A lone phenylalanine, set among arginines and aliphatic side chains, marks a largely helical site on the target, a DUF6285 domain-containing protein from Pseudomonadota. An 86-residue minibinder was varied against this protein, and each trial was compared with the current lead, the best design up to that point. All structures and binding effects described here came from computation rather than measurement.

Target sequence: MREQPRGEALLACARRLLRDQVLPALPAERRHALLMSINAMSIAERQLANGDQPERQELAELQGLLDDSKVTLADANRRLAREIRAGRGDPGQAARSAIFTQLRAQGRRRLAESNPKALPKAAR

Starting binder sequence: MIEEFKKMLEKNGFTMEEIQEGVYEVKKNGYPDASIFLMFVDEDGKPADSPNSDNSKIVSINKPEEHDSVVDEVFRIRRKFIKENE

The starting design could not be placed on the target with confidence, so its contacts were unknown.

## Trial 1: Asp54

Once Asp54→Phe was introduced, the predicted interaction with the target weakened. The mutation replaced a small acid in a binder loop with an aromatic ring. Neither version had a reliable placement, so no contact could explain the loss, and the starting design remained the current lead.

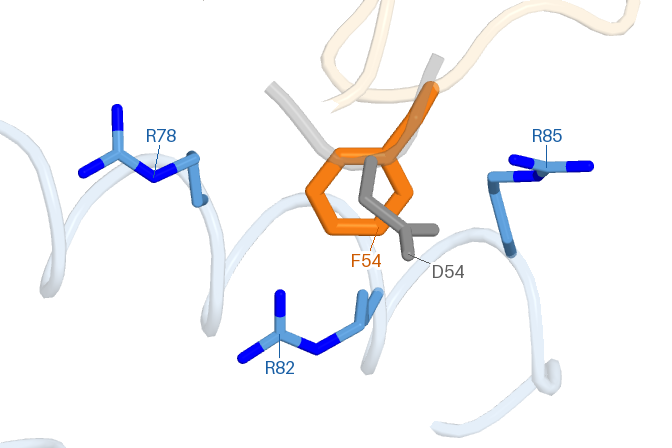
Asp54→Phe is shown with target Arg78, Arg82 and Arg85, with the old side chain gray, the new one orange and target residues blue. These views use one predicted model apiece and draw its polar contacts as dashes; some don't hold up in repeat predictions, and the text doesn't count them.

## Trial 2: Asp72 and Arg78

For the variant carrying Asp72→Met and Arg78→Glu, modelled binding deteriorated. The binder's second helix lost an acid at one position and had its charge reversed at another. With the binding geometry uncertain, neither mutation could be singled out, and both were dropped.

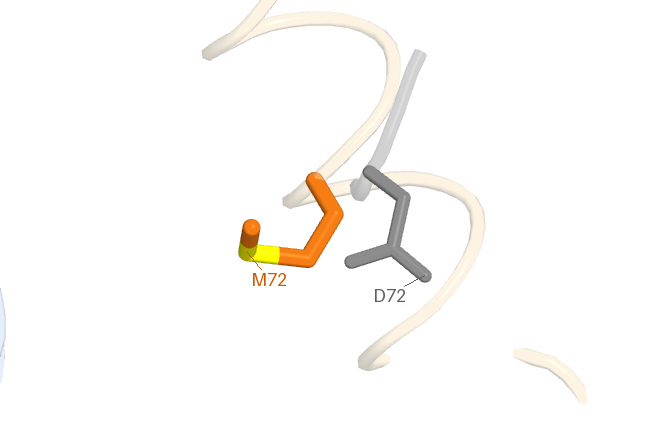
Asp72→Met is shown in overlay, with no target residue near enough to draw.

## Trial 3: Asp72

The predicted outcome of Asp72→Tyr was a loss of binding. Here the acid in the second helix was changed alone, to a large neutral ring. Contacts remained unresolved, but the result suggested that the charge or small size of aspartate was useful. The current lead kept Asp72.

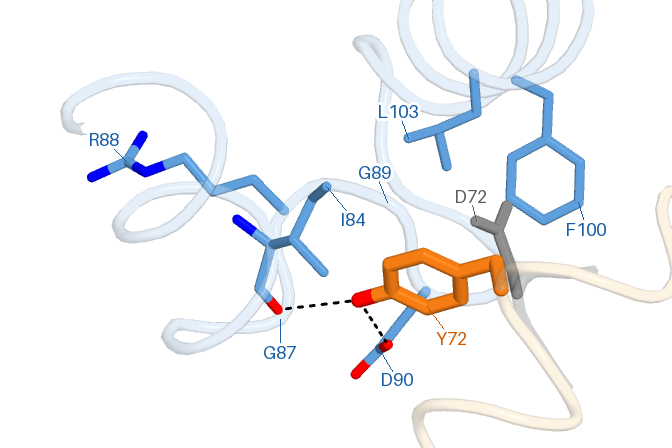
Asp72→Tyr is shown in overlay with target residues including Ile84, Asp90 and Phe100.

## Trial 4: Asn62

Under Asn62→Asp, the interface was expected to become neither stronger nor weaker. This mutation in the binder's fourth strand added a negative charge while preserving shape. No trustworthy model showed what either side chain faced, and the mutation was not kept.

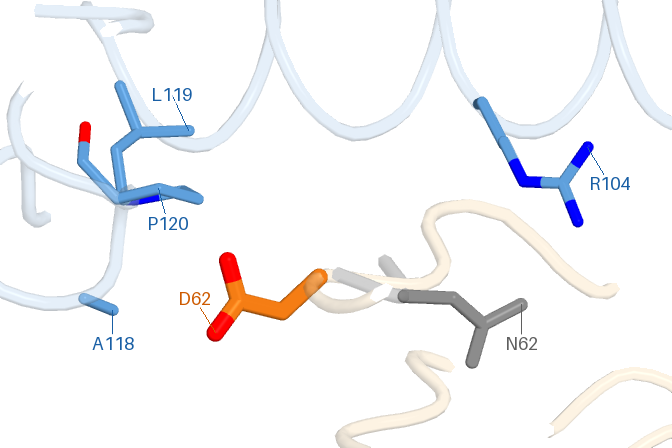
Asn62→Asp is shown with target Arg104, Ala118, Leu119 and Pro120.

## Trial 5: Asp72

Relative to the current lead, Asp72→Leu made the design a poorer predicted binder. Leucine generally suits a helix better than aspartate and is less bulky than tyrosine, so the missing charge seemed a plausible common cause. No dependable contacts were available to check that inference, and the variant was set aside.

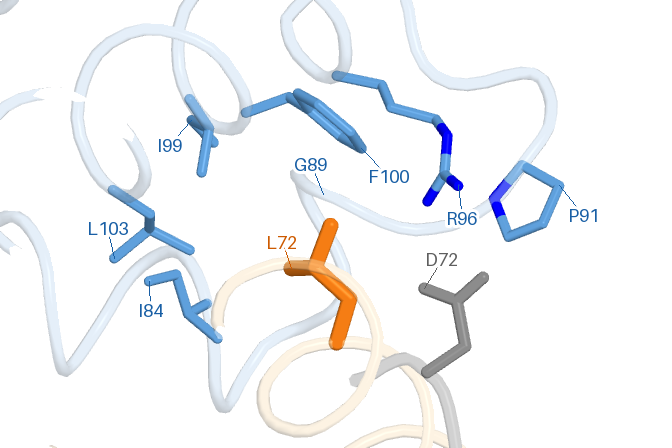
Asp72→Leu is shown with target residues including Pro91, Arg96 and Phe100.

## Trial 6: Val71 and Arg79

Once Val71→Ala and Arg79→Tyr were introduced, the computed interaction weakened. The pair trimmed a nonpolar side chain and exchanged a positive charge for a ring, both in the binder's second helix. The complex was too uncertain to tell which mattered, and neither was retained.

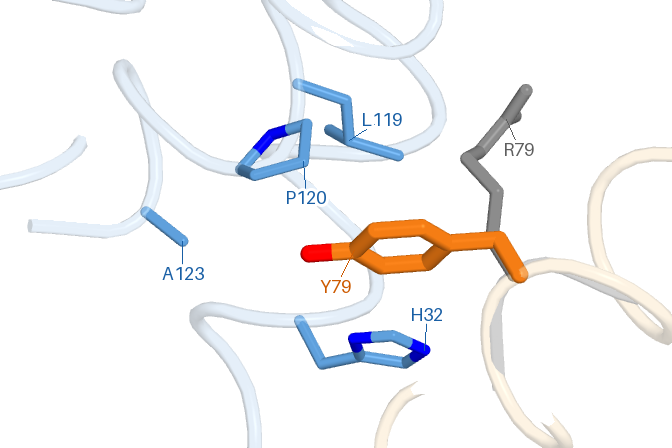
Arg79→Tyr is shown in overlay with target His32, Leu119, Pro120 and Ala123.

## Trial 7: Asn52

For the Asn52→Gln variant, predicted binding was essentially unchanged. This binder loop residue kept its amide and grew by one methylene, a mild change consistent with the result. Its partners on the target, if any, were unknown, and the current lead stood.

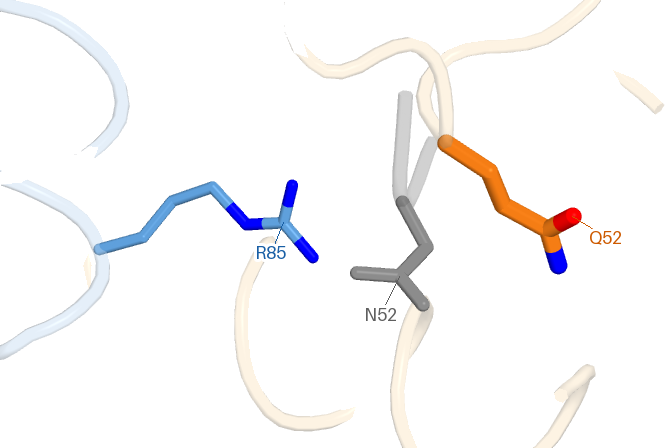
Asn52→Gln is shown with target Arg85.

## Trial 8: Phe37 and Asp72

The computed outcome of Phe37→Met with Asp72→Ile was a loss of binding. The binder's third strand lost a ring, and its second helix again lost the acid. This agreed with the other replacements of binder Asp72, but contacts were undefined and the methionine could also have contributed. Both mutations were discarded.

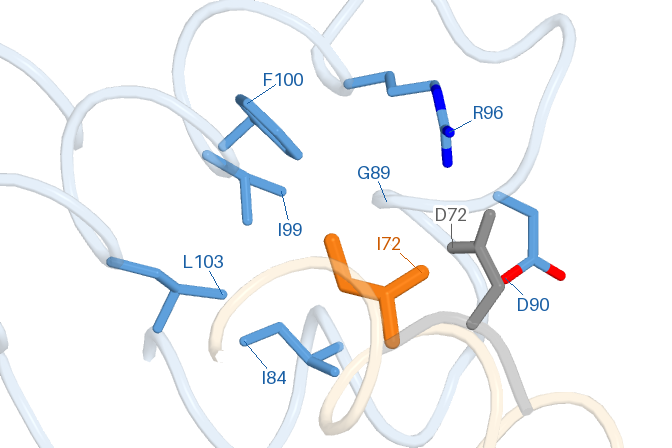
Asp72→Ile is shown with target residues including Asp90, Arg96 and Phe100.

## Trial 9: Ile19 and Ser53

Under Ile19→Val and Ser53→Leu, the modelled interface became weaker. One mutation shortened a side chain in the binder's first strand, and the other made a small polar loop residue larger and nonpolar. No credible arrangement of the complex emerged to explain the result, and the pair was left behind.

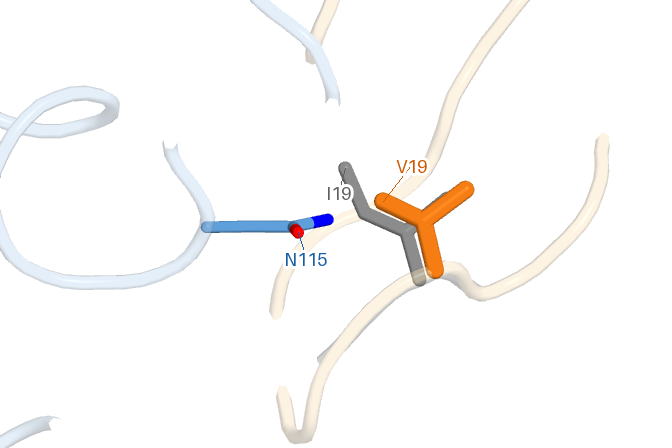
Ile19→Val is shown in overlay with target Asn115.

## Trial 10: Lys63 and Arg79

Compared with the current lead, Lys63→Arg with Arg79→His gave a poorer predicted binder. The binder loop kept its positive charge, while the second helix traded an arginine for a shorter, mostly neutral side chain. Without a settled binding mode, their effects could not be separated. Neither was carried forward.

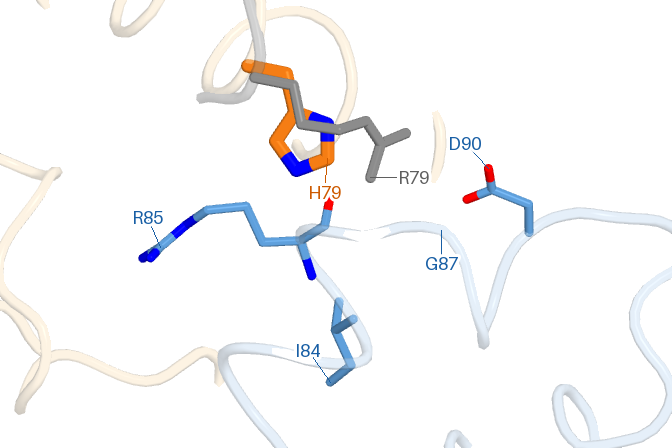
Arg79→His is shown with target Ile84, Arg85, Gly87 and Asp90.

## Trial 11: Arg78

Once Arg78→Lys was introduced into the binder's second helix, the predicted interaction weakened. The charge was preserved, which hinted that arginine's shape or hydrogen bonding mattered, although no contact could be established. The binder kept its arginine.

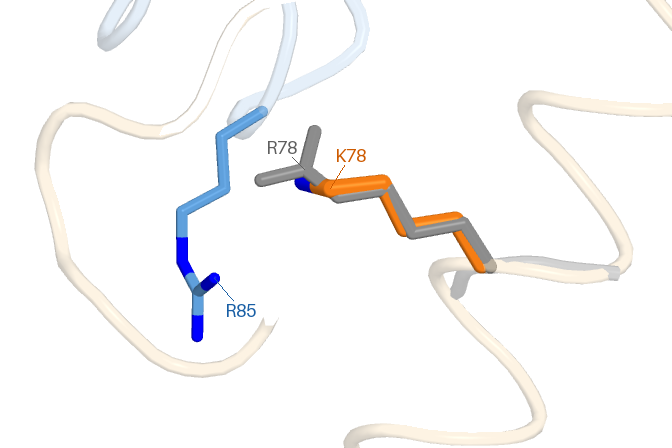
Binder Arg78→Lys is shown in overlay with target Arg85.

## Trial 12: Lys57 and Asp68

For the variant with Lys57→His and Asp68→Gln, computed binding deteriorated. The binder's fourth strand largely lost a positive charge, and its second helix lost a negative one. Its position on the target was still doubtful, leaving the cause open, and both mutations were dropped.

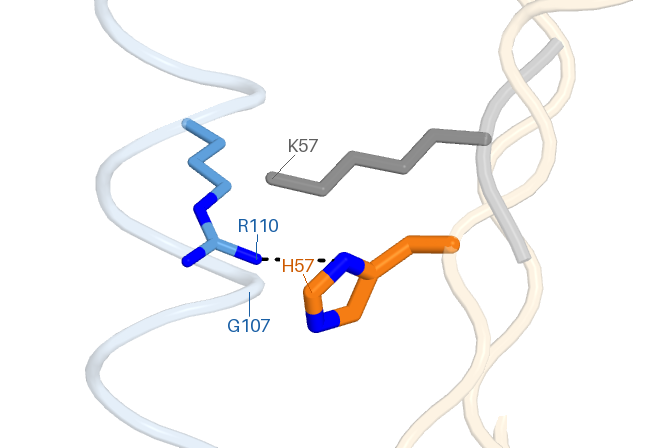
Lys57→His is shown in overlay with target Gly107 and Arg110.

## Trial 13: Ile61 and Asp68

The expected outcome of Ile61→Glu with Asp68→Glu was a loss of binding. Putting a charge at a nonpolar position in the binder's fourth strand was chemically more drastic than lengthening an acid in its second helix. Neither mutation was tested alone, however, and there were no firm contacts to consult. The starting design remained the current lead.

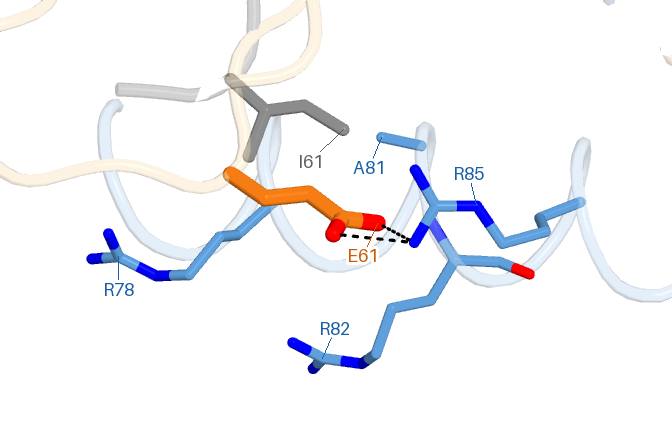
Ile61→Glu is shown in overlay with target Arg78, Ala81, Arg82 and Arg85.

## Trial 14: Lys63

Under Lys63→Val, the predicted interface became far stronger. The binder, previously hard to place, now took up a well-defined position in which the backbone of Val63, in the loop after the fourth strand, formed a hydrogen bond with target Arg104.

Because that bond used the backbone, the valine side chain probably helped indirectly. Removing lysine may have relieved repulsion from target Arg104, or the branched valine may have steadied the loop. Either reading was compatible with trial 10, where arginine had kept this position flexible and positive. The variant became the current lead.

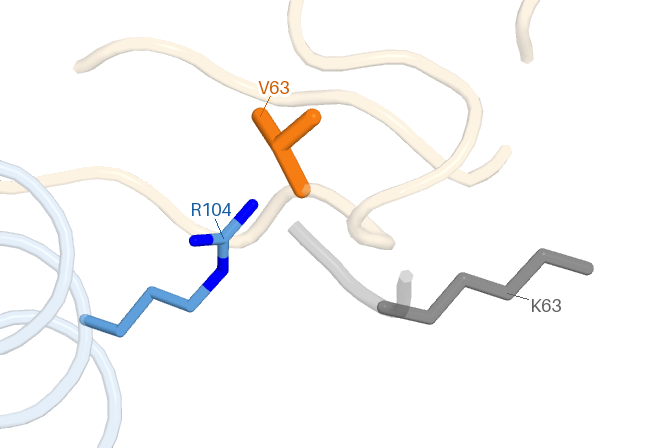
Lys63→Val is shown in overlay with target Arg104.

## Trial 15: Ser56 and Phe75

Relative to the current lead, Ser56→Gly with Phe75→Lys made the design a far poorer predicted binder. Binder Ser56, in the fourth strand, had only grazed target Ala81, whereas binder Phe75, in the second helix, had rested against target Ile84 and Phe100. After the mutations, the binder could no longer be reliably positioned.

A charged lysine is a poor substitute for a ring on such a nonpolar patch, making it the likelier cause. Glycine could also have loosened the strand, and the trial did not separate the two. Both were rejected.

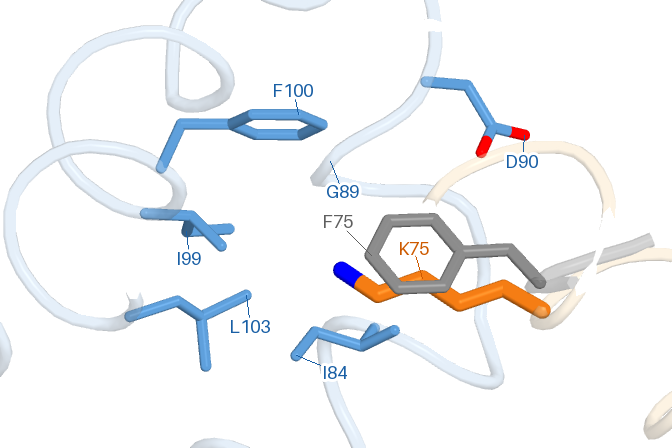
Phe75→Lys is shown in overlay with target residues including Ile84, Phe100 and Leu103.

## Trial 16: Ile58

With Ile58→Val introduced, the modelled interaction stayed about the same. In the binder's fourth strand, isoleucine had made only glancing contact with target Leu103, and the smaller valine settled against it. Elsewhere, binder Asp54 lost its salt bridge to target Arg85, and binder Lys57 lost its packing against target Ala81. These shifts may have offset one another, and the current lead kept Ile58.

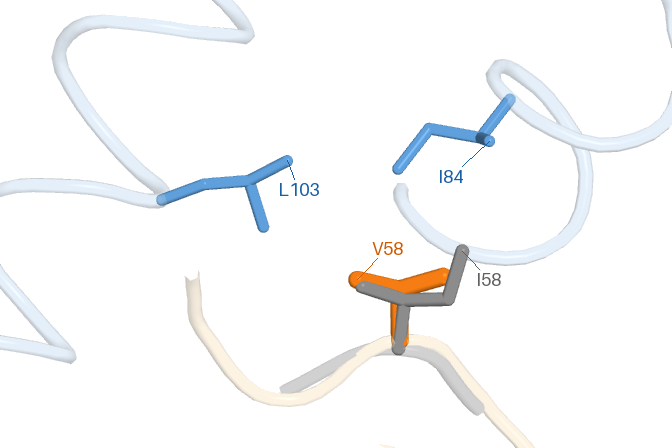
Ile58→Val is shown with target Ile84 and Leu103.

## Trial 17: Asp72

For the Asp72→Leu variant, now built on the design containing Val63, predicted binding deteriorated sharply. From the binder's second helix, Asp72 had lain against target Pro91 and formed a salt bridge with target Arg96. With leucine, the complex lost its defined arrangement.

Leucine could offer nonpolar surface to a proline but could not pair with an arginine's charge. Loss of that pairing was a reasonable explanation, and it fitted the earlier variants with methionine, tyrosine, leucine or isoleucine here, all of which lacked the carboxylate. Binder Asp72 was retained.

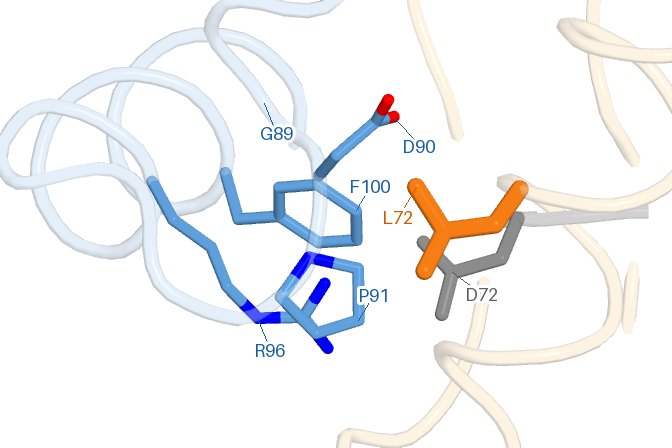
Asp72→Leu is shown with target Gly89, Asp90, Pro91, Arg96 and Phe100.

## Trial 18: Phe37

The computed outcome of Phe37→Tyr was no real change in binding. Phenylalanine in the binder's third strand had leaned on target Arg110, while tyrosine, with its added hydroxyl, held no consistent contact. Binder Asn62 also stopped packing against target Leu111. These contacts therefore seemed to contribute little in this design. The mutation was not adopted.

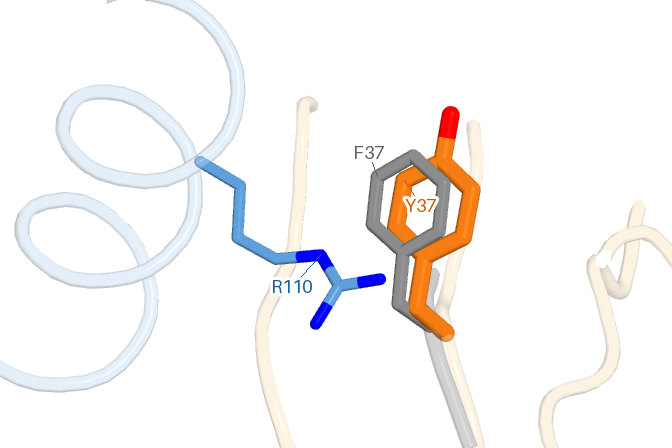
Phe37→Tyr is shown with target Arg110.

## Trial 19: Lys57 and Pro64

Under Lys57→Met and Pro64→Asp, the interface was predicted to become far stronger. In the binder's fourth strand, Lys57 had packed against target Asn77 and Ala81, whereas methionine only brushed the alanine. At binder loop position 64, proline and aspartate alike made marginal contact with target Arg104.

Other contacts shifted too. Binder Val23 and Phe37 gained packing against target Arg110 and Leu111, respectively, and the backbone of binder Glu43 gained a hydrogen bond to target Arg78. Binder Asp54 lost its salt bridges to target Arg82 and Arg85, and binder Asn55 lost its hydrogen bond to target Arg78.

The contacts at the mutated positions did not explain so large a gain. Both mutations made the binder more negative, which may have suited this arginine-rich surface, and the binder may also have seated itself better. Neither could be credited alone, and both were carried into the current lead.

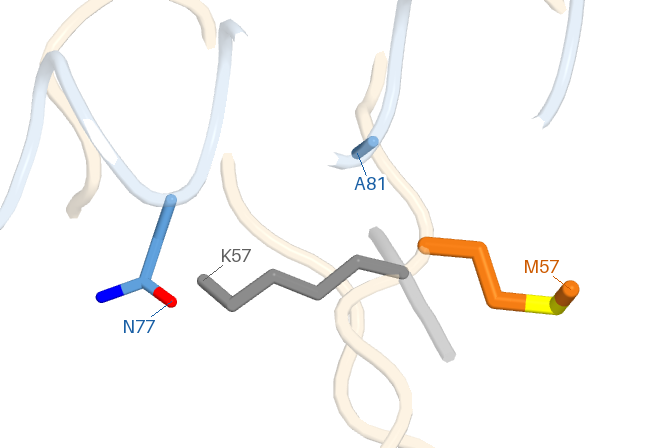
Lys57→Met is shown with target Asn77 and Ala81.

## The resulting design

The best design overall carried Lys57→Met, Lys63→Val and Pro64→Asp. It was predicted to bind far better than the start, with a confidently modelled interface.

Final binder sequence: MIEEFKKMLEKNGFTMEEIQEGVYEVKKNGYPDASIFLMFVDEDGKPADSPNSDNSMIVSINVDEEHDSVVDEVFRIRRKFIKENE

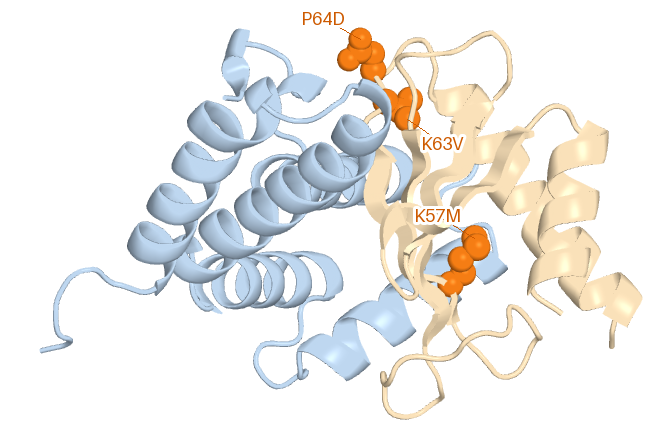
The whole final complex is shown with the target pale blue, the binder pale orange and the side chains that differ from the start as orange spheres.

## What the predictions favored

The predictions favored nonpolar cover for target Phe100 and its neighbors Ile84 and Leu103. Binder Val59 and Ile61 in the fourth strand and Val71 and Phe75 in the second helix supplied it, with Ile61 also joined to target Leu103 by a hydrogen bond between backbones. Variants that put a charge at binder position 61 or 75, or shrank position 71, fared worse, although each carried a second mutation.

Around that patch, the models favored complementary charges. Binder Asp72 paired with target Arg96, binder Asp68 with target Arg104, and binder Arg79 with target Asp90. The evidence was strongest for binder Asp72, which outperformed every replacement tried despite lying near the like charge of target Asp90. Binder Arg78 similarly sat near target Arg85, yet neither variant that replaced it had improved the starting design.

Near the target's arginines, the best predicted binding came with valine at binder position 63 and with methionine at 57 and aspartate at 64 taken together. Conservative changes at binder positions 37, 52, 58 and 62 made little difference. Overall, the predictions favored keeping the nonpolar center and its surrounding salt bridges, and avoiding a charge against target Phe100, a hydrophobic replacement for binder Asp72 or a positive side chain at binder position 63.